Biochemist: The target is the Holliday junction branch migration complex subunit RuvA from Candidatus Kryptonia: MIFALEGKVVSKSPTEVVIDVGGVSYLVYIPVTVYDKIGDVGSNVKLYTYLIVKDEEMFLYGFSSVEEREFFKLLISVSGIGPKMAQAIMSGMSVEELKNSIVQGDVSTLVSIPGVGKKTAERVIVELRDKIAKIEFAGKPLEFISSDQVEVRNEALLALISLGFTRQVAEKAIRLAIKENEKKEFTVEELVKLALRHVTSR

The starting nanobody, numbered sequentially along its chain, is: QVQLQESGGGLVQPGGSLRLSCAASGSLFSLYYIGWYRQPPGKQREWVATILFNGRTFYADSVKGRFAISRDNAKNTVYLQMNDLKPEDTAVYYCNASLGDTTSWGQGTQVTVSS

Predicted structure:
Amino acid sequence: MIFALEGKVVSKSPTEVVIDVGGVSYLVYIPVTVYDKIGDVGSNVKLYTYLIVKDEEMFLYGFSSVEEREFFKLLISVSGIGPKMAQAIMSGMSVEELKNSIVQGDVSTLVSIPGVGKKTAERVIVELRDKIAKIEFAGKPLEFISSDQVEVRNEALLALISLGFTRQVAEKAIRLAIKENEKKEFTVEELVKLALRHVTSR
Amino acid sequence: QVQLQESGGGLVQPGGSLRLSCAASGSLFSLYYIGWYRQPPGKQREWVATILFNGRTFYADSVKGRFAISRDNAKNTVYLQMNDLKPEDTAVYYCNASLGDTTSWGQGTQVTVSS
């Protein structure tokens, strides 16, 4: 419903910011990692927001990028992780650090975040590892690859699925193929050939 | 869960000092991060200072340079050292602890700055 707010900082703390948008002041809950990126009181700010409705109350959560907003949505999709817990998780580590820890199955790093026990960390890894691989291949690389290369990766993924591999296996194979070849531009055929080496090795 | 008890409030003259304590009961105090809030007479509660689980501190502009927040994990206690107190610092001071979806508030301690 409310995708973004752009306005002036009225007040801020490590967990929330008040943004004046044309005379309407919005209370927005933020991770500390977002607090670090917003300016002082009186400065302009744009946050990407996600509206949570609970028991007839409305809560806005705010992020510095669409990537952070989408990662928040992934976190709250995990059983046992509500919006406040996801805010705390994203305050303890950057999205990049969280993704790396989840992909590597690094339980010990995740449990270092206050309120994240071993069972929660294991659930996060199990439930999100594949979803993060999807984001990494399908939608994340606006900063790192061209939009035509995002389409090439999607087409390679669909080709592997049409060959009978699961989405999880296909996404992992493509990721490994890209990493091992350290080039930023592939044809669809080239990427499929390289990725097939990783599905057969499993 | 954390149960919080503030102490150290009182009456003090302008320019004076007080040290507030927030004692926590509970085995997981070191996993929480703690904020101090205050409610001036007839006004809404406002944020004062926060200390994170990693020791990093934050202050509202109105108290920067005068107040210092610290934590002693061995004693499960957070302190707010308040120096150079002003009449506008008069309020009920609340300790707040957050861990995931759990938020705990203390009962509050009165600070009155009056000549």

Structural biologist: All the structures and outcomes here are model predictions, untested by experiment.

Biochemist: What do L31N and T102D do? In CDR1, L31 rests on the target's P114, while T102 in CDR3 has no stable contact.

Structural biologist: The pair is predicted to be beneficial and becomes the current lead. Neither new residue holds the target, but the binder's Y32 now meets target A88 and G92, hydrogen-bonding to the G92 backbone. That may be the gain, though the two mutations can't be separated.

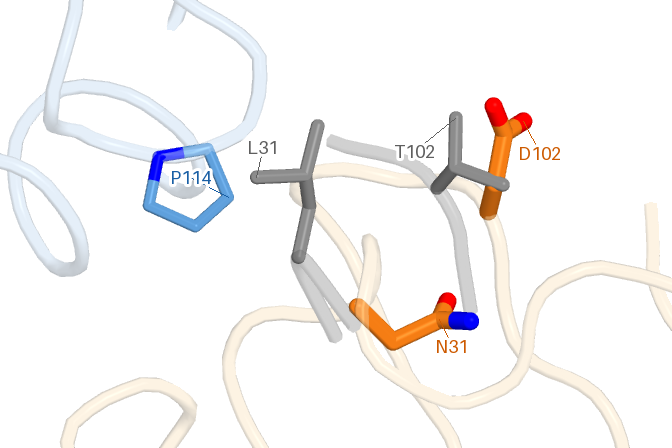
L31N and T102D near target P114, with old side chains gray, new ones orange and target residues blue. Each close-up shows one of several predicted models, with close polar atoms joined by dashes; some don't hold up in repeat predictions, and the text doesn't count them.

Biochemist: What about S30R with L52F? S30 grazes target P114, and L52 in CDR2 lies against target V32.

Structural biologist: This variant underperforms in silico. R30 finds no partner, F52 touches target V32 and S91, and the binder's Y32 stops packing against G92. The bulkier ring may disturb the fit nearby.

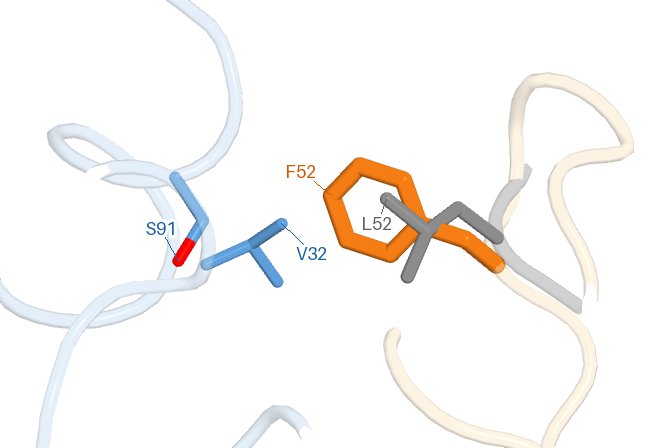
L52F beside target V32 and S91.

Biochemist: F58 in CDR2 covers target P14, V32 and Y35. How does F58M fare?

Structural biologist: It is less likely to bind, by the model. Methionine covers the same hydrophobic patch, so its own contacts don't explain the drop. Elsewhere, the binder's Y32 loses its hold on target G92.

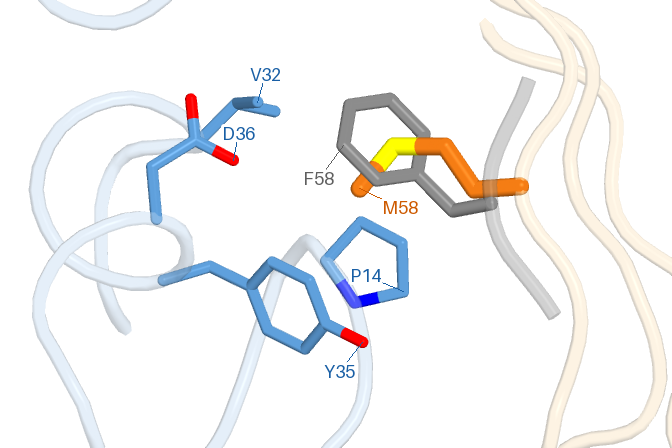
F58M with target P14, V32, Y35 and D36.

Biochemist: And T103E, at a CDR3 position with no lasting target contact?

Structural biologist: It outperforms the current lead in silico and replaces it. E103 makes no lasting contact either, and the binder's Y32 packs less against target G92, so the contacts leave the gain unexplained.

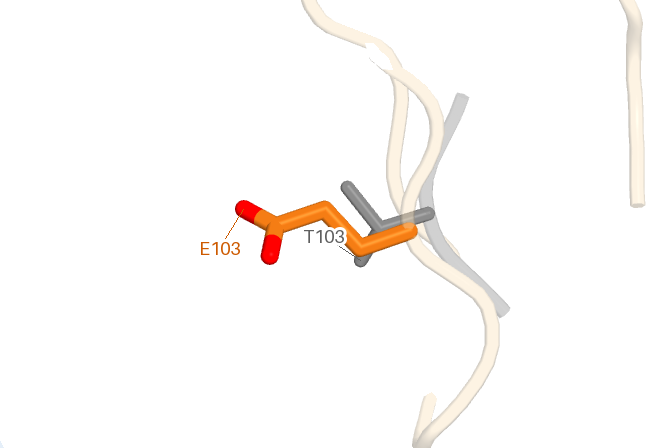
T103E, with no target residue close enough to be drawn.

Biochemist: Take Y32H with Y33W, in CDR1. Y32 now hydrogen-bonds to the target backbone at A88 and G92 and nestles against A88, S91, I113 and P114. Y33 lies on target T15 and hydrogen-bonds to S91.

Structural biologist: The prediction is deleterious. W33 reaches target T15, V32 and S91, but H32 loses its grip, and the binder's D101 gives up a salt bridge to target K54. Histidine may be too small and polar to replace that tyrosine.

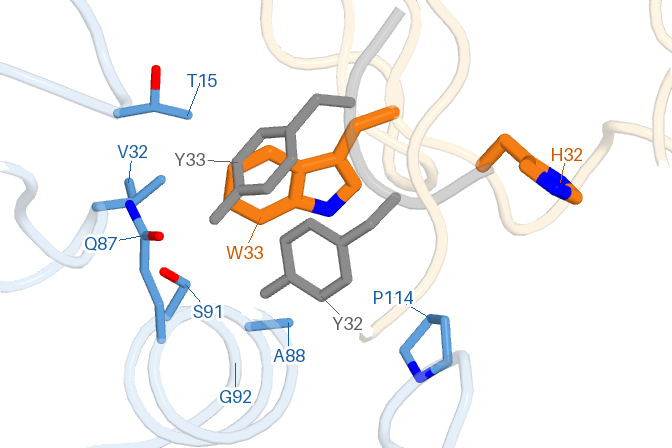
Y32H and Y33W among target T15, V32, A88, S91, G92 and P114.

Biochemist: Suppose Y33I replaces the tyrosine on T15 and S91, together with L99I. In CDR3, L99 sits against target M85, P114 and G115.

Structural biologist: By the model, that is far less likely to bind. I33 has no stable contact, I99 loses M85, and the binder's Y32 slips off A88 and S91. Isoleucine branches close to the backbone and may lack the reach needed at either site.

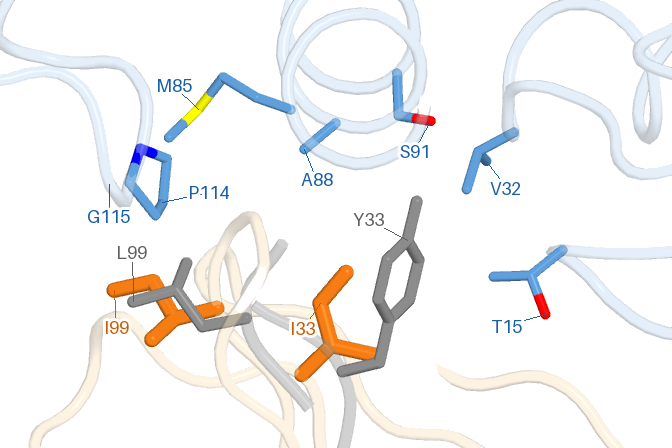
Y33I and L99I with target T15, M85, S91, P114 and G115.

Biochemist: What about Y33P alone, at that same contact with T15 and S91?

Structural biologist: It is predicted to be strongly deleterious. P33 makes no steady contact, the nanobody shifts on the target, and its Y32 leaves A88 and S91. Proline removes the aromatic ring and restricts the backbone, probably unsettling the loop.

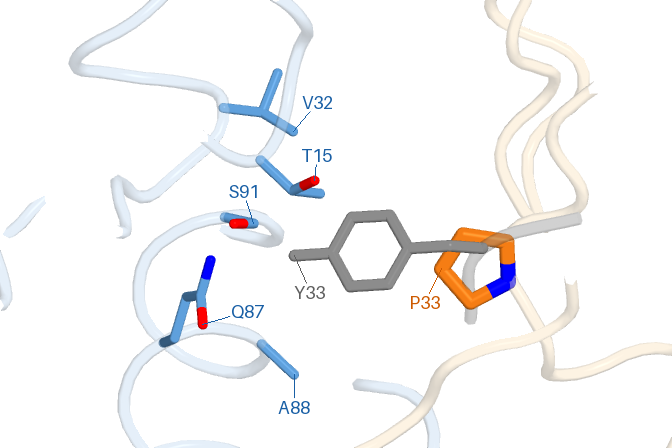
Y33P near target T15, V32, A88 and S91.

Biochemist: And L99F alone, where leucine meets M85, P114 and G115?

Structural biologist: It underperforms by a wide margin in silico. F99 keeps those partners and adds target A88, while the binder's Y32 loses both its packing and its hydrogen bond there. The larger ring seems to compete for the same space.

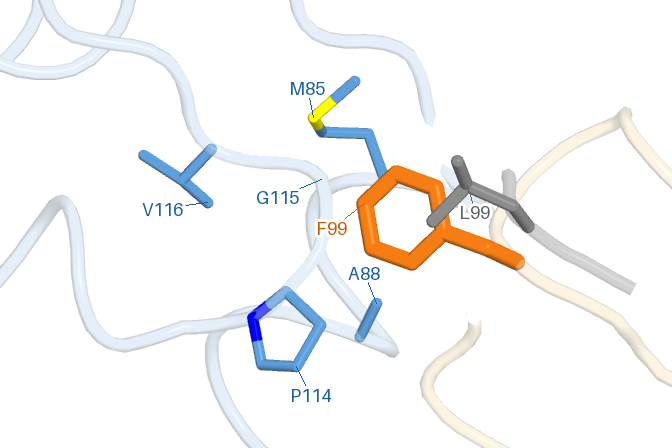
L99F against target M85, A88, P114 and G115.

Biochemist: How about N31L with F53Y? N31 has no regular partner, and F53 in CDR2 leans on target P114.

Structural biologist: The model makes this much less likely to bind. The pose changes: L31 only brushes P114, Y53 moves to target L196, and the binder's Y32 leaves A88 and S91. The rearrangement may be the cost, but neither mutation can be singled out.

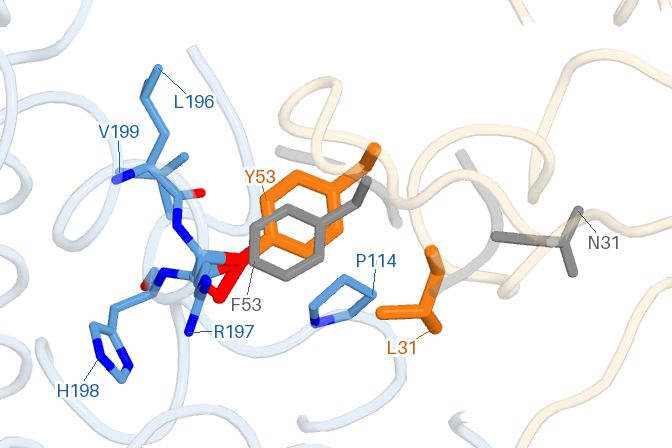
N31L and F53Y with target P114 and L196 to V199, the old binder laid onto the new pose.

Biochemist: I34 in CDR1 doesn't engage the target. What does I34F do?

Structural biologist: It is predicted to be deleterious. F34 also stays off the target, yet the binder's Y32 loses A88 and S91. This position usually faces a nanobody's core, so extra bulk could displace the loop from within.

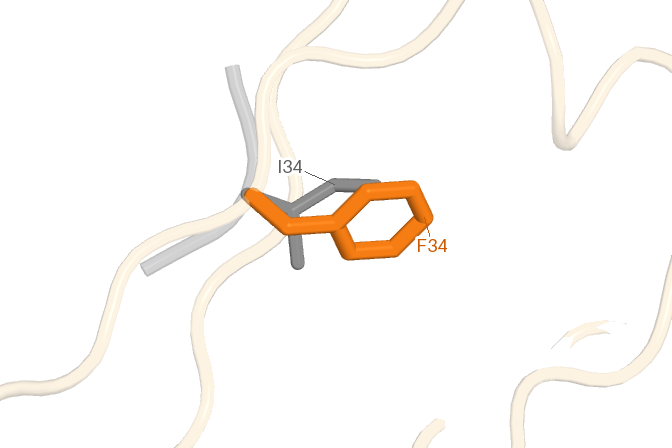
I34F, with no target residue near enough to be shown.

Biochemist: What if Y33G accompanies F53Y, changing the rings on T15 and S91 and on P114?

Structural biologist: The combination underperforms in silico. Y53 stays on P114, but G33 has no side chain to contribute, and the binder's Y32 again comes off A88 and S91. The missing ring is the likelier cause.

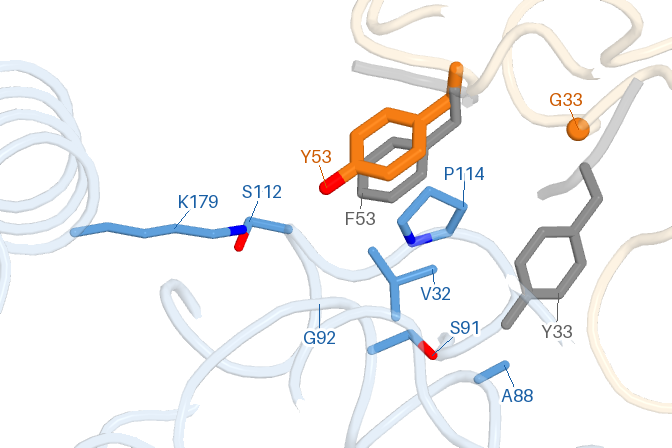
Y33G and F53Y near target V32, A88, S91 and P114.

Biochemist: Then Y33F with D101E? Y33 has its hydrogen bond to S91, and D101 in CDR3 its salt bridge to target K54.

Structural biologist: That is less likely to bind, by the model. F33 touches T15 and S91 but has no hydroxyl to bond with. The pose shifts, E101 trades K54 for target Y29, F59, Y61 and K84, and the binder's Y32 loses A88 and S91. The new contacts apparently don't make up for the old.

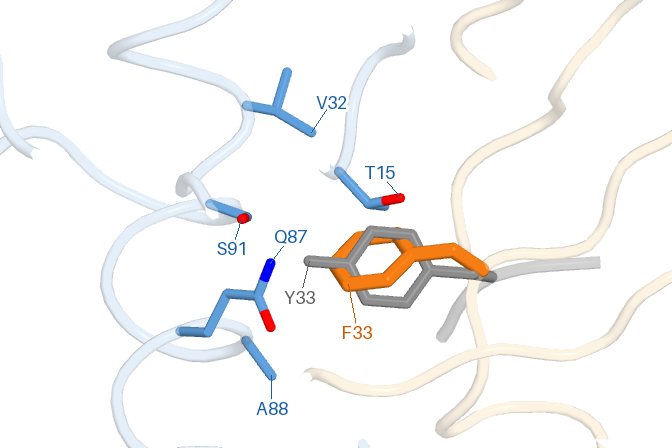
Y33F with target T15, V32, A88 and S91.

Biochemist: Consider Y32L with G100P. Y32 spans the target's A88 to P114 patch, and G100 in CDR3 just skims K84 and M85.

Structural biologist: These are predicted to be deleterious together. L32 keeps only A88 and P114. P100 meets target M85 and G115, but the binder's L99 loses P114 and G115. Leucine may cover too little surface, and proline may bend CDR3 unfavorably.

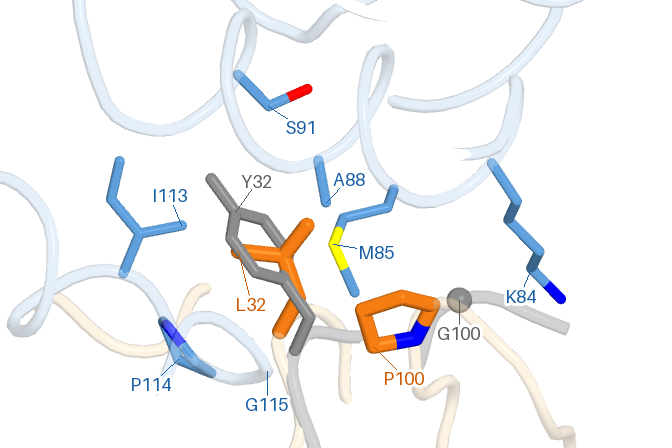
Y32L and G100P among target M85, A88, S91, P114 and G115.

Biochemist: And Y32F at that same patch, with S30R where serine grazes P114?

Structural biologist: The pair is predicted to be neutral, so the current lead stays. R30 likewise grazes P114. F32 lies against A88, S91, G92, I113 and P114 without the backbone hydrogen bonds, suggesting that the ring matters more than the hydroxyl.

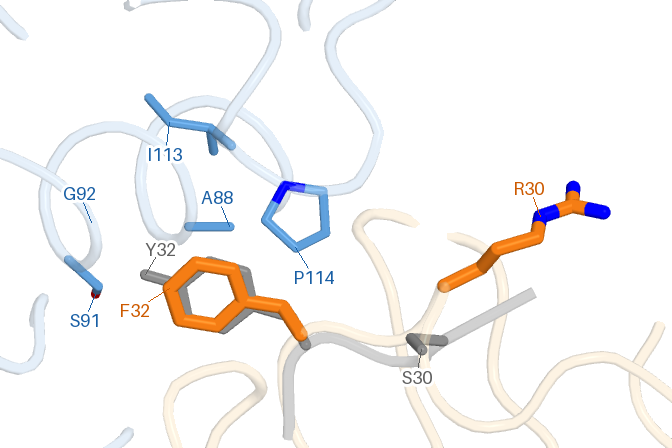
S30R and Y32F with target A88, S91, G92, I113 and P114.

Biochemist: What about F58M with G100L? F58 covers P14, V32 and Y35, and G100 skims K84 and M85.

Structural biologist: This variant outperforms the current lead in silico and takes its place. M58 keeps the same partners and L100 settles against target M85, although the binder's Y33 loses its bond to S91 and D101 its salt bridge. F58M alone underperforms on an earlier lead, so leucine meeting methionine is a plausible source of the gain, but G100L is never tried alone.

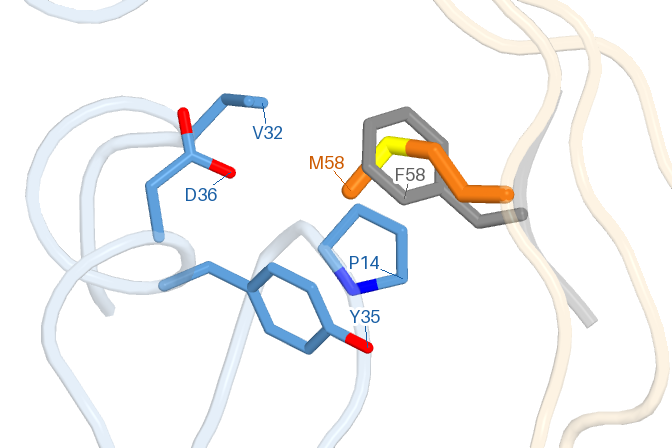
F58M beside target P14, V32, Y35 and D36.

Biochemist: How do L28G and F53Y fare? L28 in CDR1 has no steady contact, and F53 rests on P114.

Structural biologist: They are about as likely to bind as the current lead, by the model, and aren't kept. G28 stays clear and Y53 remains on P114. The binder's Y32 loses A88 and S91, perhaps offset by N31 reaching target P114 and Y33 reaching target V32.

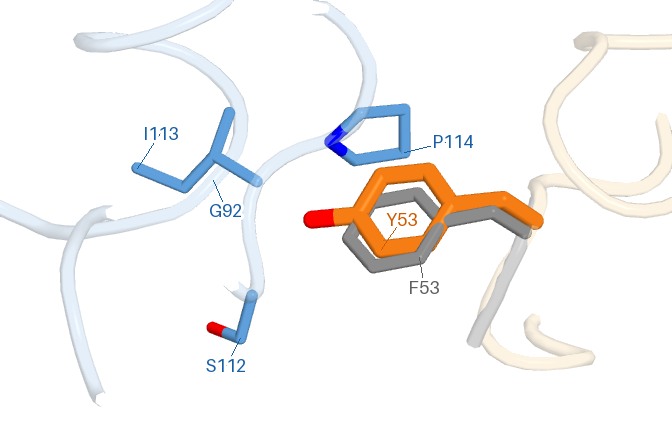
F53Y with target G92, S112, I113 and P114.

Biochemist: And S98L with D101E in CDR3? S98 has no stable partner, and D101 now only brushes target K84.

Structural biologist: The prediction is neutral, leaving the current lead in place. L98 grazes target T15 and E101 lies against K84. The binder's Y32 again loses A88 and S91 as N31 and Y33 gain contacts, so these changes may cancel out.

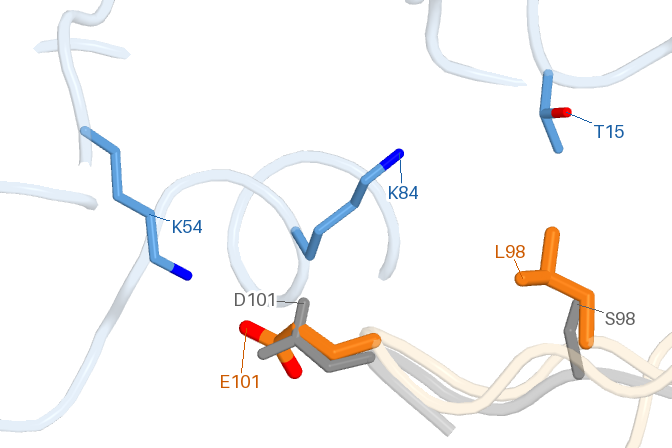
S98L and D101E with target T15, K54 and K84.

Biochemist: Which design comes out best overall?

Structural biologist: The one carrying L31N, F58M, G100L, T102D and T103E, which far outperforms the start in silico and has a confidently predicted interface: QVQLQESGGGLVQPGGSLRLSCAASGSLFSNYYIGWYRQPPGKQREWVATILFNGRTMYADSVKGRFAISRDNAKNTVYLQMNDLKPEDTAVYYCNASLLDDESWGQGTQVTVSS

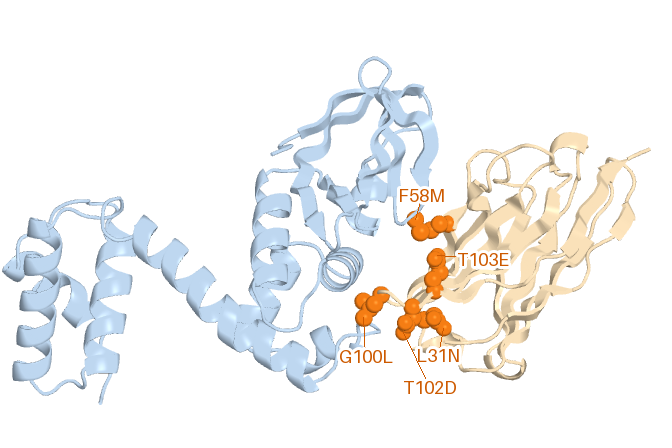
The final complex, target pale blue and binder pale orange, with side chains that differ from the start as orange spheres.

Biochemist: So what does this target want from a binder?

Structural biologist: The predictions favor covering two largely nonpolar patches. Around target A88, S91, G92 and P114, they favor tyrosine or phenylalanine at binder position 32, supported by an aromatic at 53 and leucine at 99, with L100 on neighboring target M85. Around target P14, T15, V32 and Y35, they favor tyrosine at binder position 33, alongside W47, T50, L52 and a hydrophobic residue at 58. The binder's R56 adds a salt bridge to target D36, while its D61 sits near the like-charged target D40, an untested liability. The best design also has acidic residues at 102 and 103, for reasons the contacts don't reveal.

The predictions disfavor extra bulk at binder positions 34 and 99 and proline at 33. From paired mutations, they also caution against histidine or leucine at 32, phenylalanine at 52 and any of the replacements tried for Y33. Added contacts often fail to help when they come with the binder's Y32 slipping from its place.